Mutating a minibinder against an actinomycete universal stress protein

The target was a universal stress protein family member from Actinomycetes, or possibly one domain of it. The binding site combined an exposed β-strand edge with a hydrophobic patch formed by a neighbouring loop and helix, and had charged side chains around its rim.

Target sequence: MTIVVGHLATAEGQEALNAAIAEGERTGGEVVVVVSRRDGAVPETEDAELDQLGARFVDAGVTHQIRVVNESVDVADDLVSAALEVDADLLVIGLRRRSPVGKLILGSNAQRILLEAPCPVLAVKPARP

The starting design, a 78-residue minibinder: GYERLDIGFIFKNGKRIPVILYAVEPEDIVEDFVKSVMKAAEKRGLKMSNELNLKPSSKELEKKIKKAKKKIMKLLKQ

A model of the two together, with the target as the first chain:
């Protein structure tokens, strides 16, 4: 089983990453983490972040790949393309609330992923604050 | 903890793409989530279906979503 998720700095992105790790633990599946970078990033700084990201999977005992997309134009396209390339069984995304009791926000990336994904999408609600 | 709620699917390119809500207390947001996905699909000329019949992961969740399920089923039949 192969699970695709993005590594995003946003709160909903981190919730999605947490859920993907949990699914990897539950299923014994591999998690493919997509890191989208818009410009030439400083390698040493981003190496440390990738090392920390990888350590989370190792600590959880979850098999993983990290895929870096340099000069990324569209995060949703990066995730959908990765899901196609690895023949993913699941694509995990995070949802955001406008306020603690407010409506969910289905942002443009979430909309495109839900509608364009080649596989089932697991949409993760953030924990209550 | 987190619970899974199979909502339905979106018809895309001759395929059915399942939509799954994974949340703590999904009953609080399931109606808003479905409306948001339906609106996003309509904007793109796509349709969501309830062929998966809103399958809750537990009997406790089933009881909690009973009212919302009726509303959602009406929305999906339009």
């Amino acid at each position: 089983m192969t699970i695709v998720v993005g590594h995003l700095a946003t709160a909903e992105g981190q919730e999605a990453l947490n859920a993907a790790i949990a699914e990897g633990e539950r299923t014994g599946g591999e998690v493919v983490v997509v890191v989208s970078r818009r410009d030439g990033a400083v390698p040493e700084t981003e190496d440390a972040e990738l090392d920390q990201l990888g350590a989370r999977f190792v600590d959880a005992g979850v098999t993983h790949q990290i895929r870096v997309v340099n000069e990324s134009v569209d995060v949703a396209d990066d995730l959908v393309s990765a899901a196609l390339e690895v023949d993913a069984d699941l694509l995990v995304i995070g949802l955001r609330r406008r306020s603690p009791v407010g409506k969910l926000i289905l942002g443009s990336n979430a909309q495109r992923i839900l509608l364009e994904a080649p596989c089932p999408v697991l949409a993760v609600k953030p924990a209550r604050p | 903890g987190y619970e899974r709620l199979d909502i339905g699917f979106i018809f895309k390119n001759g395929k059915r793409i399942p939509v799954i809500l994974y949340a703590v207390e999904p009953e609080d947001i399931v109606e808003d989530f479905v409306k948001s996905v339906m609106k996003a699909a309509e904007k793109r000329g796509l349709k969501m279906s309830n062929e998966l019949n809103l399958k809750p992961s537990s009997k406790e969740l089933e009881k909690k979503i009973k009212k919302a399920k009726k509303k959602i089923m009406k929305l999906l039949k339009q």

All structures and outcomes here were computed, each effect coming from a comparison of predicted interfaces rather than from a measurement.

In the starting model, the binder's second strand ran alongside the target's edge strand, with binder I20 and Y22 making backbone hydrogen bonds to target V121, A123 and K125. The binder's first helix covered the adjoining patch: its I29, F33 and S36 lay against target L95, L104 and L106, and its A40 and R44 reached target Q111 and L115. Every mutation was made in the binder, and each mutant was compared with the parent sequence, meaning the best design up to that point.

Binding-wise, the R44->N mutant was predicted to be severely impaired. In the binder's first helix, R44 had hydrogen-bonded to target Q111 and rested against L115. Arginine can do both because its polar tip sits on a long aliphatic stem. Asparagine probably lacked the reach, although the mutant could not be placed on the target reliably enough to check. R44 stayed.

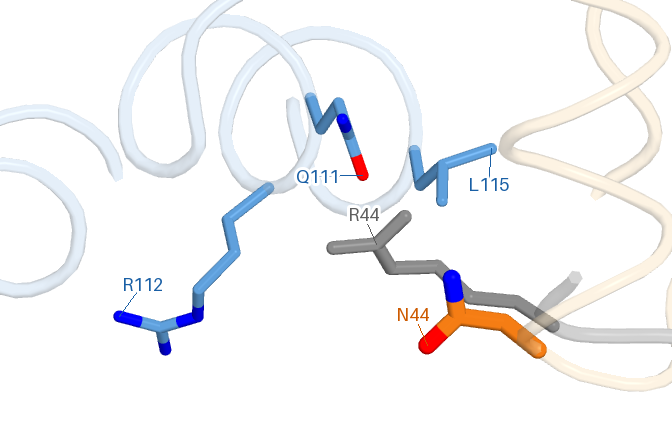
R44->N is shown near target Q111, R112 and L115, with the old side chain gray, the new one orange and the target's residues blue. Only one of the repeated predictions is pictured each time, with dashes for its possible hydrogen bonds; a bond that most other predictions lack is treated as absent in the text.

With R16->Q in place, the binder far outperformed the parent sequence in predicted binding. Neither arginine nor glutamine at this second-strand position made a persistent contact with the target, but the neighbours changed. Binder K15 gained a hydrogen bond to the backbone of target L115, and binder I17 settled against target L114 and L115. Meanwhile binder Y2 lost its hydrogen bond to target E15, binder I10 left L115, and binder K12 lost its bond to the E116 backbone. Removing the charge may have helped the strand seat itself against the leucines, but that is an indirect inference. R16->Q became part of the parent sequence.

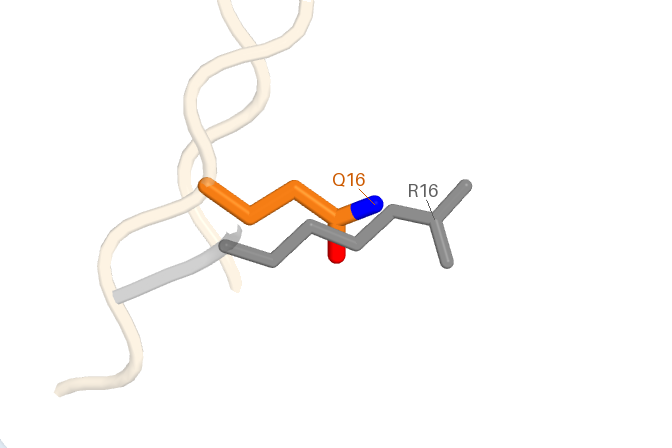
R16->Q is shown on the binder, with no target residue close enough to be drawn.

On the next prediction, F11->Y would make binding much weaker. F11, in the binder's first strand, only grazed target L115, and the tyrosine mutant had no dependable bound model. So marginal a contact does not explain the loss. The added hydroxyl may have been awkward for the binder's own core, and the phenylalanine was retained.

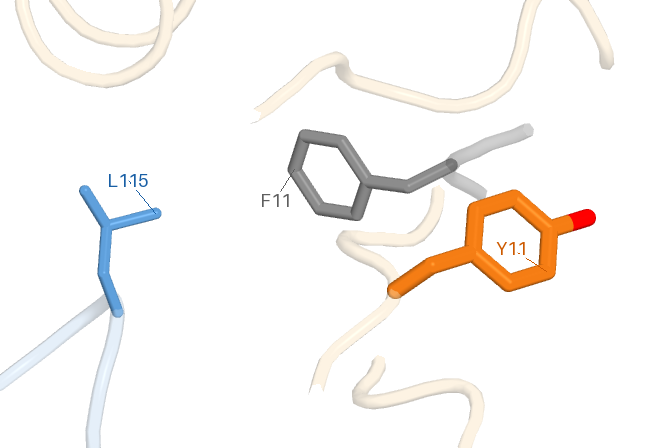
F11->Y is shown near target L115, with the mutant laid onto the parent's pose.

When the binder was modified by K15->N, its predicted affinity fell. The second-strand lysine had been hydrogen-bonding to the backbone of target L115, whereas asparagine made no lasting contact. L115 lies near the end of a helix, where exposed carbonyls suit a long, positively charged donor, and the shorter neutral amide presumably could not serve. Binder S36 picked up contact with target L106, but this did not compensate, and K15 was kept.

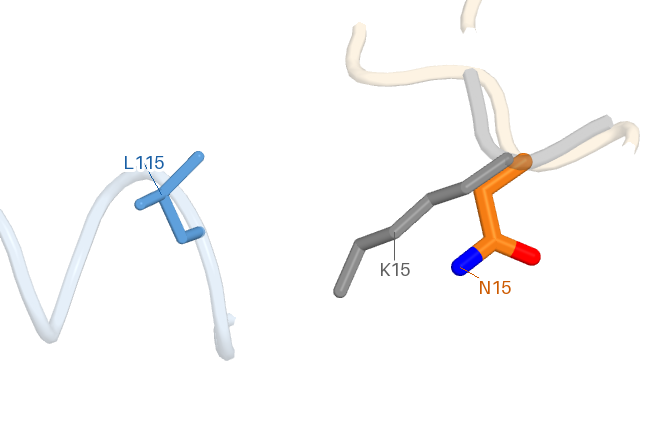
K15->N is shown beside target L115.

In comparison to the parent sequence, the binder carrying S36->D/V37->L showed a large loss of predicted affinity. Both positions are in the first helix. S36 had hydrogen-bonded to the backbone of target L106, while aspartate merely lay against that residue. L37 kept valine's contacts with target L106 and L114 and added L115. However, the binder shifted on the target: its I10 regained L115, but its K15 lost the backbone hydrogen bond and its I17 came away from L114 and L115. A carboxylate beside a leucine and extra bulk under the helix are both plausible causes, and this mutant could not separate them. Neither mutation was kept.

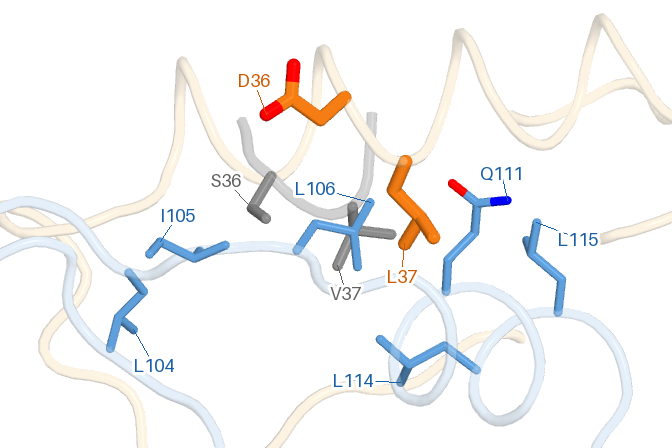
S36->D/V37->L is shown with target L104, I105, L106, Q111, L114 and L115.

The pair F33->P/S36->G was computed to be strongly unfavorable for binding. Binder F33 had been nestled among target L95, L106, L114 and A123, with S36 bonded to the L106 backbone a helical turn later. The mutant gave no credible complex. It lacked both the aromatic ring and the hydroxyl, and proline and glycine each tend to destabilize a helix, so there were several possible reasons. The parent sequence stood.

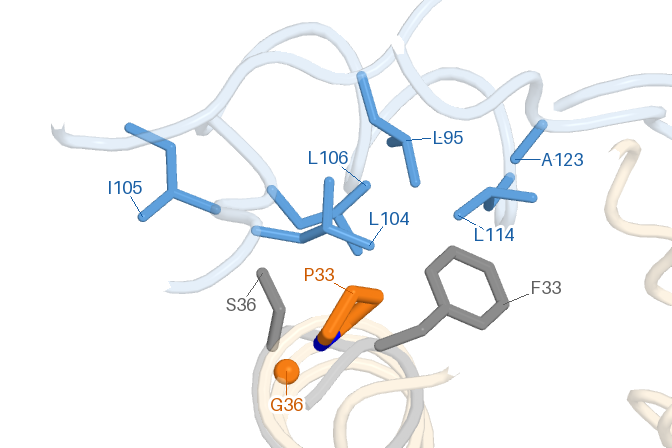
F33->P/S36->G is shown with target L95, L104, I105, L106, L114 and A123.

In terms of predicted binding, the A40->V mutant was impaired. In the first helix, alanine touched target Q111, and valine touched both Q111 and L115. Binder E25 also formed a salt bridge with target R128. Further back along the helix, though, F33 lost target L114 and S36 lost its hydrogen bond to the L106 backbone. The branched side chain seems to have propped the helix away from the patch, trading central contacts for peripheral ones. A40 was retained.

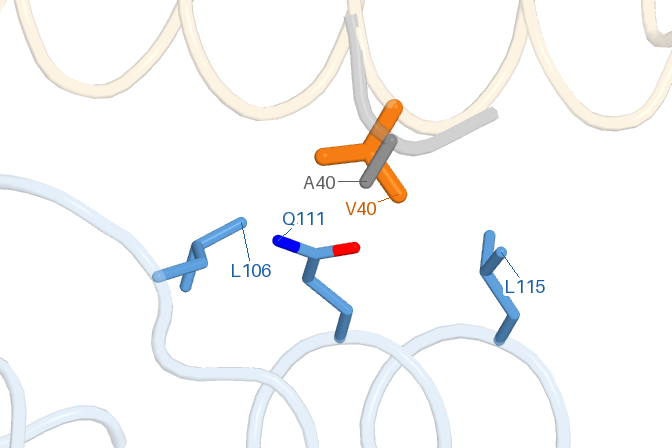
A40->V is shown with target L106, Q111 and L115.

With A23->G in place, the binder roughly matched the parent sequence in predicted binding. A23, at the end of the second strand, had rested on target K125. Glycine hardly reached it, while binder S36 gained contact with target L106. The methyl group apparently contributed little, but removing it brought no clear advantage, so the alanine stayed.

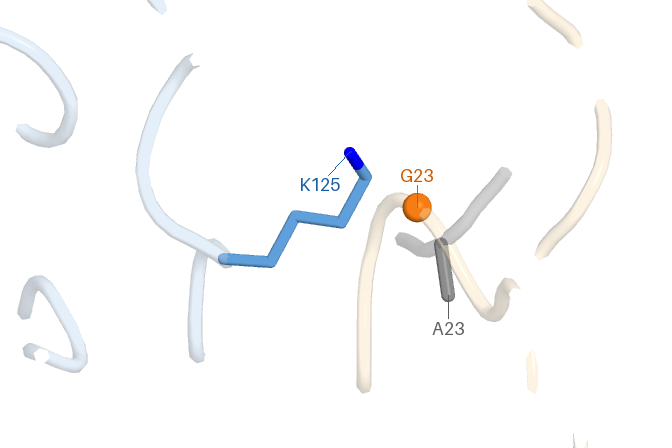
A23->G is shown beside target K125.

According to the prediction, F33->Y would make binding far weaker. Here the helix residue kept its ring and only acquired a hydroxyl, yet no trustworthy bound arrangement emerged. Phenylalanine's partners, target L95, L106, L114 and A123, all have nonpolar side chains. A hydroxyl pushed among them would need extra room and would shed water with little prospect of a replacement hydrogen bond. This suggests that the pocket needs a purely hydrophobic occupant, and F33 remained.

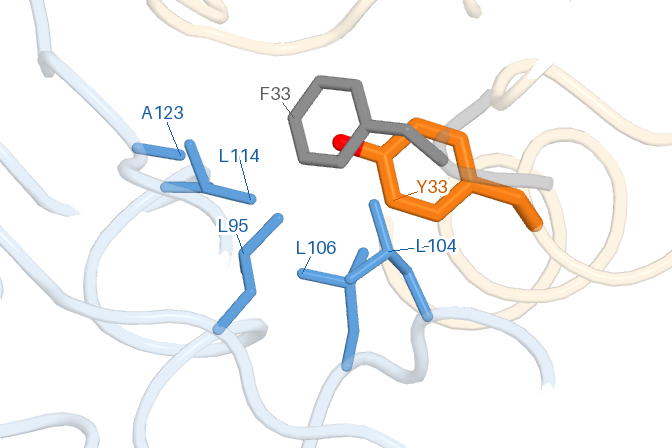
F33->Y is shown among target L95, L104, L106, L114 and A123.

The double mutation K15->R/I20->V sent the binder's predicted affinity sharply down. In the second strand, K15 had bonded to the backbone of target L115, while I20 paired through its backbone with target V121 and A123 and laid its side chain on L122. The mutant's position on the target was left uncertain. Valine offers less surface to cover L122, and arginine presents its donors differently from lysine, but neither mutation could be blamed individually. Both were discarded.

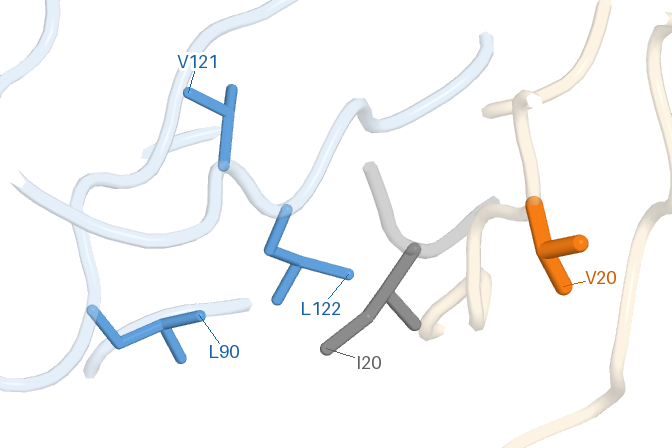
The I20->V mutation of this pair is shown near target L90, V121 and L122, with the mutant laid onto the parent's pose.

Relative to the parent sequence, the binder carrying R4->W showed a steep drop in predicted affinity. R4, in the first strand, sat close to target R26, so removing that like charge might have seemed helpful. Yet the tryptophan mutant found no well-defined binding mode, which the parent's contacts do not explain. R4 had formed a salt bridge with target E23 in the starting design, and a large aromatic ring may simply be ill suited to this charged rim. The arginine was kept.

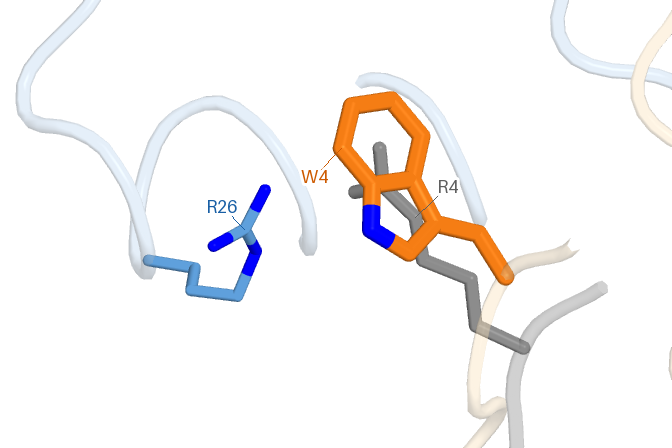
R4->W is shown near target R26, with the mutant laid onto the parent's pose.

For predicted binding to the target, V19->E was highly unfavorable. Binder V19 lay against target L114, from within the stretch of second strand that pairs with the target. Glutamate would bring a charge onto that nonpolar surface and is also a poorer strand former than valine. Either could account for the absence of a convincing complex, and V19 stayed.

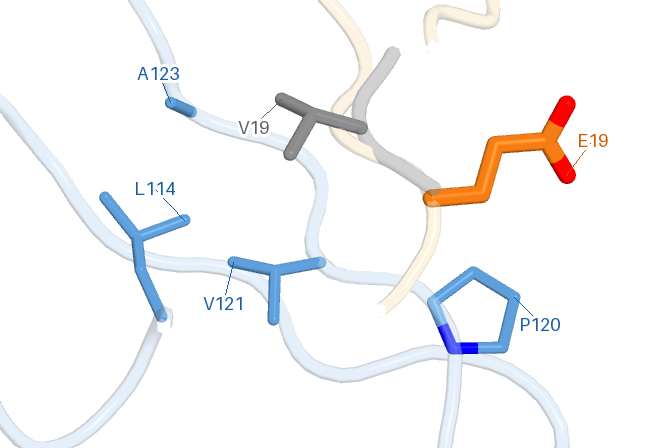
V19->E is shown with target L114, P120, V121 and A123.

Binding-wise, the Y22->V/V37->W mutant was expected to be badly impaired. In the second strand, Y22 had covered target L122 and hydrogen-bonded to target E23, while in the helix V37 touched target L106 and L114. The mutant could not be docked with any certainty. Valine would give up the tyrosine's ring and hydroxyl, and tryptophan could crowd the space beneath the helix, but their shares of the loss were unknown. Neither was carried forward.

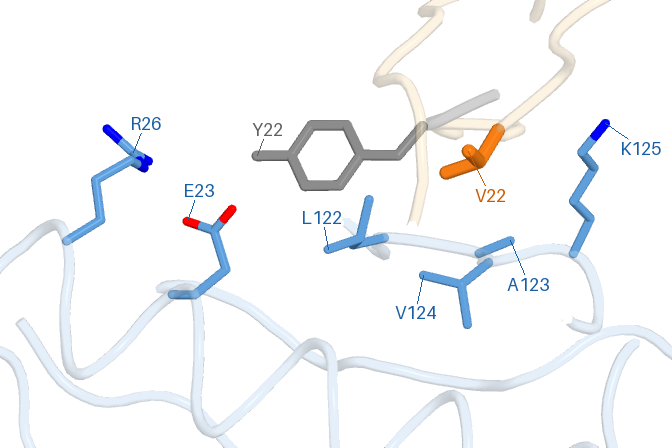
The Y22->V mutation of this pair is shown with target E23, R26, L122, A123, V124 and K125.

With A23->I in place, the binder fell far short of the parent sequence in predicted binding, and the contact with target K125 gave way to an unreliable model of the complex. Since glycine had been tolerated at this strand end, the likeliest reading was a size limit: alanine or less fitted, whereas a bulky branched side chain did not. A23 was retained.

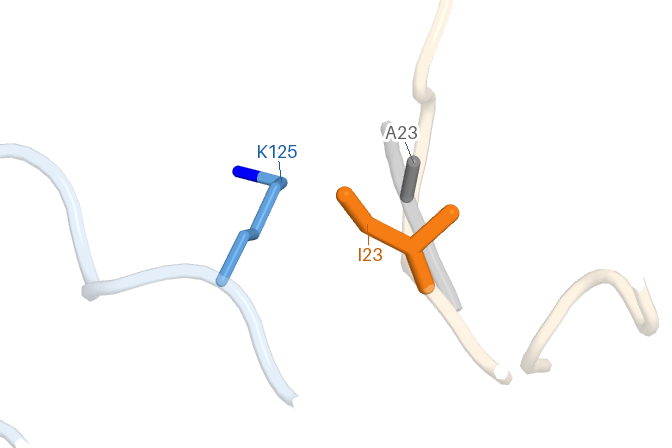
A23->I is shown near target K125, with the mutant laid onto the parent's pose.

On this set of predictions, Y2->W would make binding much weaker. Y2, in the binder's N-terminal loop, had no consistent target contact in the parent, yet the tryptophan mutant lacked a reliable pose. The contacts offered no explanation, and the tyrosine stayed.

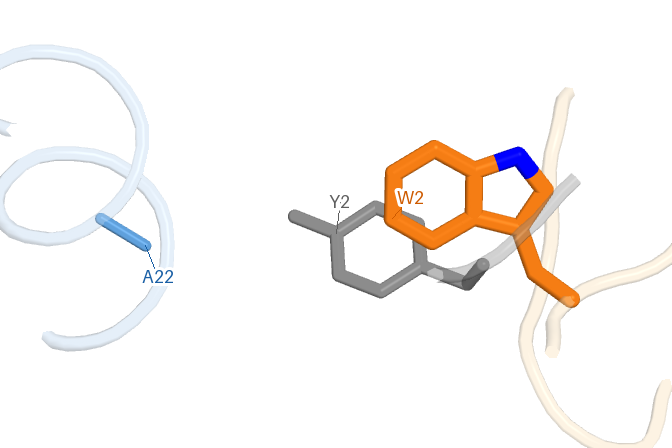
Y2->W is shown near target A22, with the mutant laid onto the parent's pose.

When V37->A was introduced into the binder, its predicted affinity rose. Valine had pressed against target L106 and L114, and alanine only brushed them. The gains appeared elsewhere: binder R4 recovered its salt bridge with target E23, and binder Y22 exchanged its hydrogen bond to E23 for contacts with target A19 and V124. A smaller side chain, and a better helix former, may have let the whole binder settle more comfortably. That would fit the poor results with leucine and tryptophan here, although each of those came with a second mutation. V37->A joined R16->Q in the parent sequence.

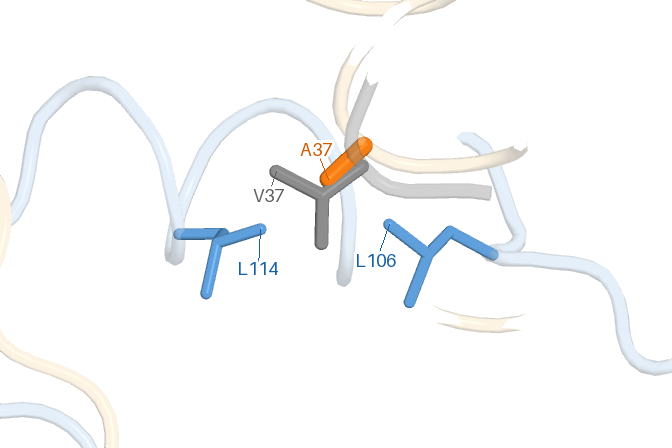
V37->A is shown beside target L106 and L114.

In comparison to that parent sequence, the binder carrying P18->D/V24->E showed a gain in predicted affinity. In the second strand, D18 did what proline had done, lying against target P120 and making a backbone hydrogen bond with V121. In the following loop, V24 had skimmed target K125, and E24 just as lightly touched A127. These contacts do not account for the gain. Replacing proline may have relaxed the strand, or added negative charge may have suited a basic binder approaching the target's basic C-terminal tail, but neither mutation was tested alone. Both were kept.

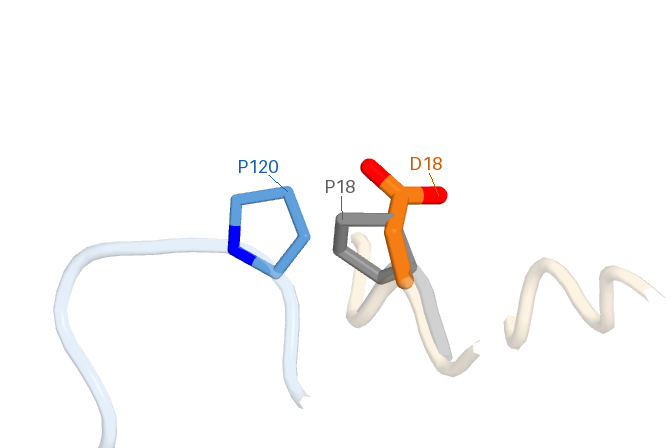
The P18->D mutation of this pair is shown beside target P120.

That mutant was the best design overall. It carried R16->Q/P18->D/V24->E/V37->A, had a confidently modelled interface, and was predicted to bind far better than the starting design.

Final sequence: GYERLDIGFIFKNGKQIDVILYAEEPEDIVEDFVKSAMKAAEKRGLKMSNELNLKPSSKELEKKIKKAKKKIMKLLKQ

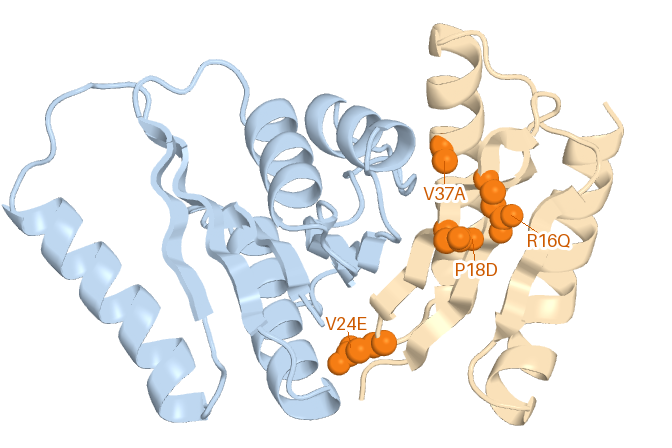
The final complex is shown with the target pale blue, the binder pale orange and the side chains that differ from the start as orange spheres.

For this target, the predictions favor a binder that extends the β-sheet and covers the leucine patch beside it. In the final model, binder D18, I20 and Y22 paired through their backbones with target V121, A123 and K125. The side chains along that strand were mostly hydrophobic: binder I17 and V19 lay on target L114, I17 also reached L115, I20 covered L122, and Y22 spread over target A19, L122 and V124. From the helix, binder F33 filled the pocket formed by target L95, L104, L106, L114 and A123, with I29 alongside on L104 and K125, and S36 hydrogen-bonded to the L106 backbone.

Around that core, the predictions favor small residues at binder positions 23, 37 and 40, and glutamine over arginine at 16. They also favor the acidic pair at 18 and 24, taken together. At the rim they favor long basic side chains: lysine over asparagine at 15, R4 paired with target E23, and R44 lying on target L115 and paired with E116, even though these arginines sat near target R26 and R112, respectively. They disfavor a hydroxyl on the ring at binder position 11 or 33, a carboxylate at 19, tryptophan at 2 or 4, and added bulk beneath the helix, where extra local contacts came with the loss of others across the patch.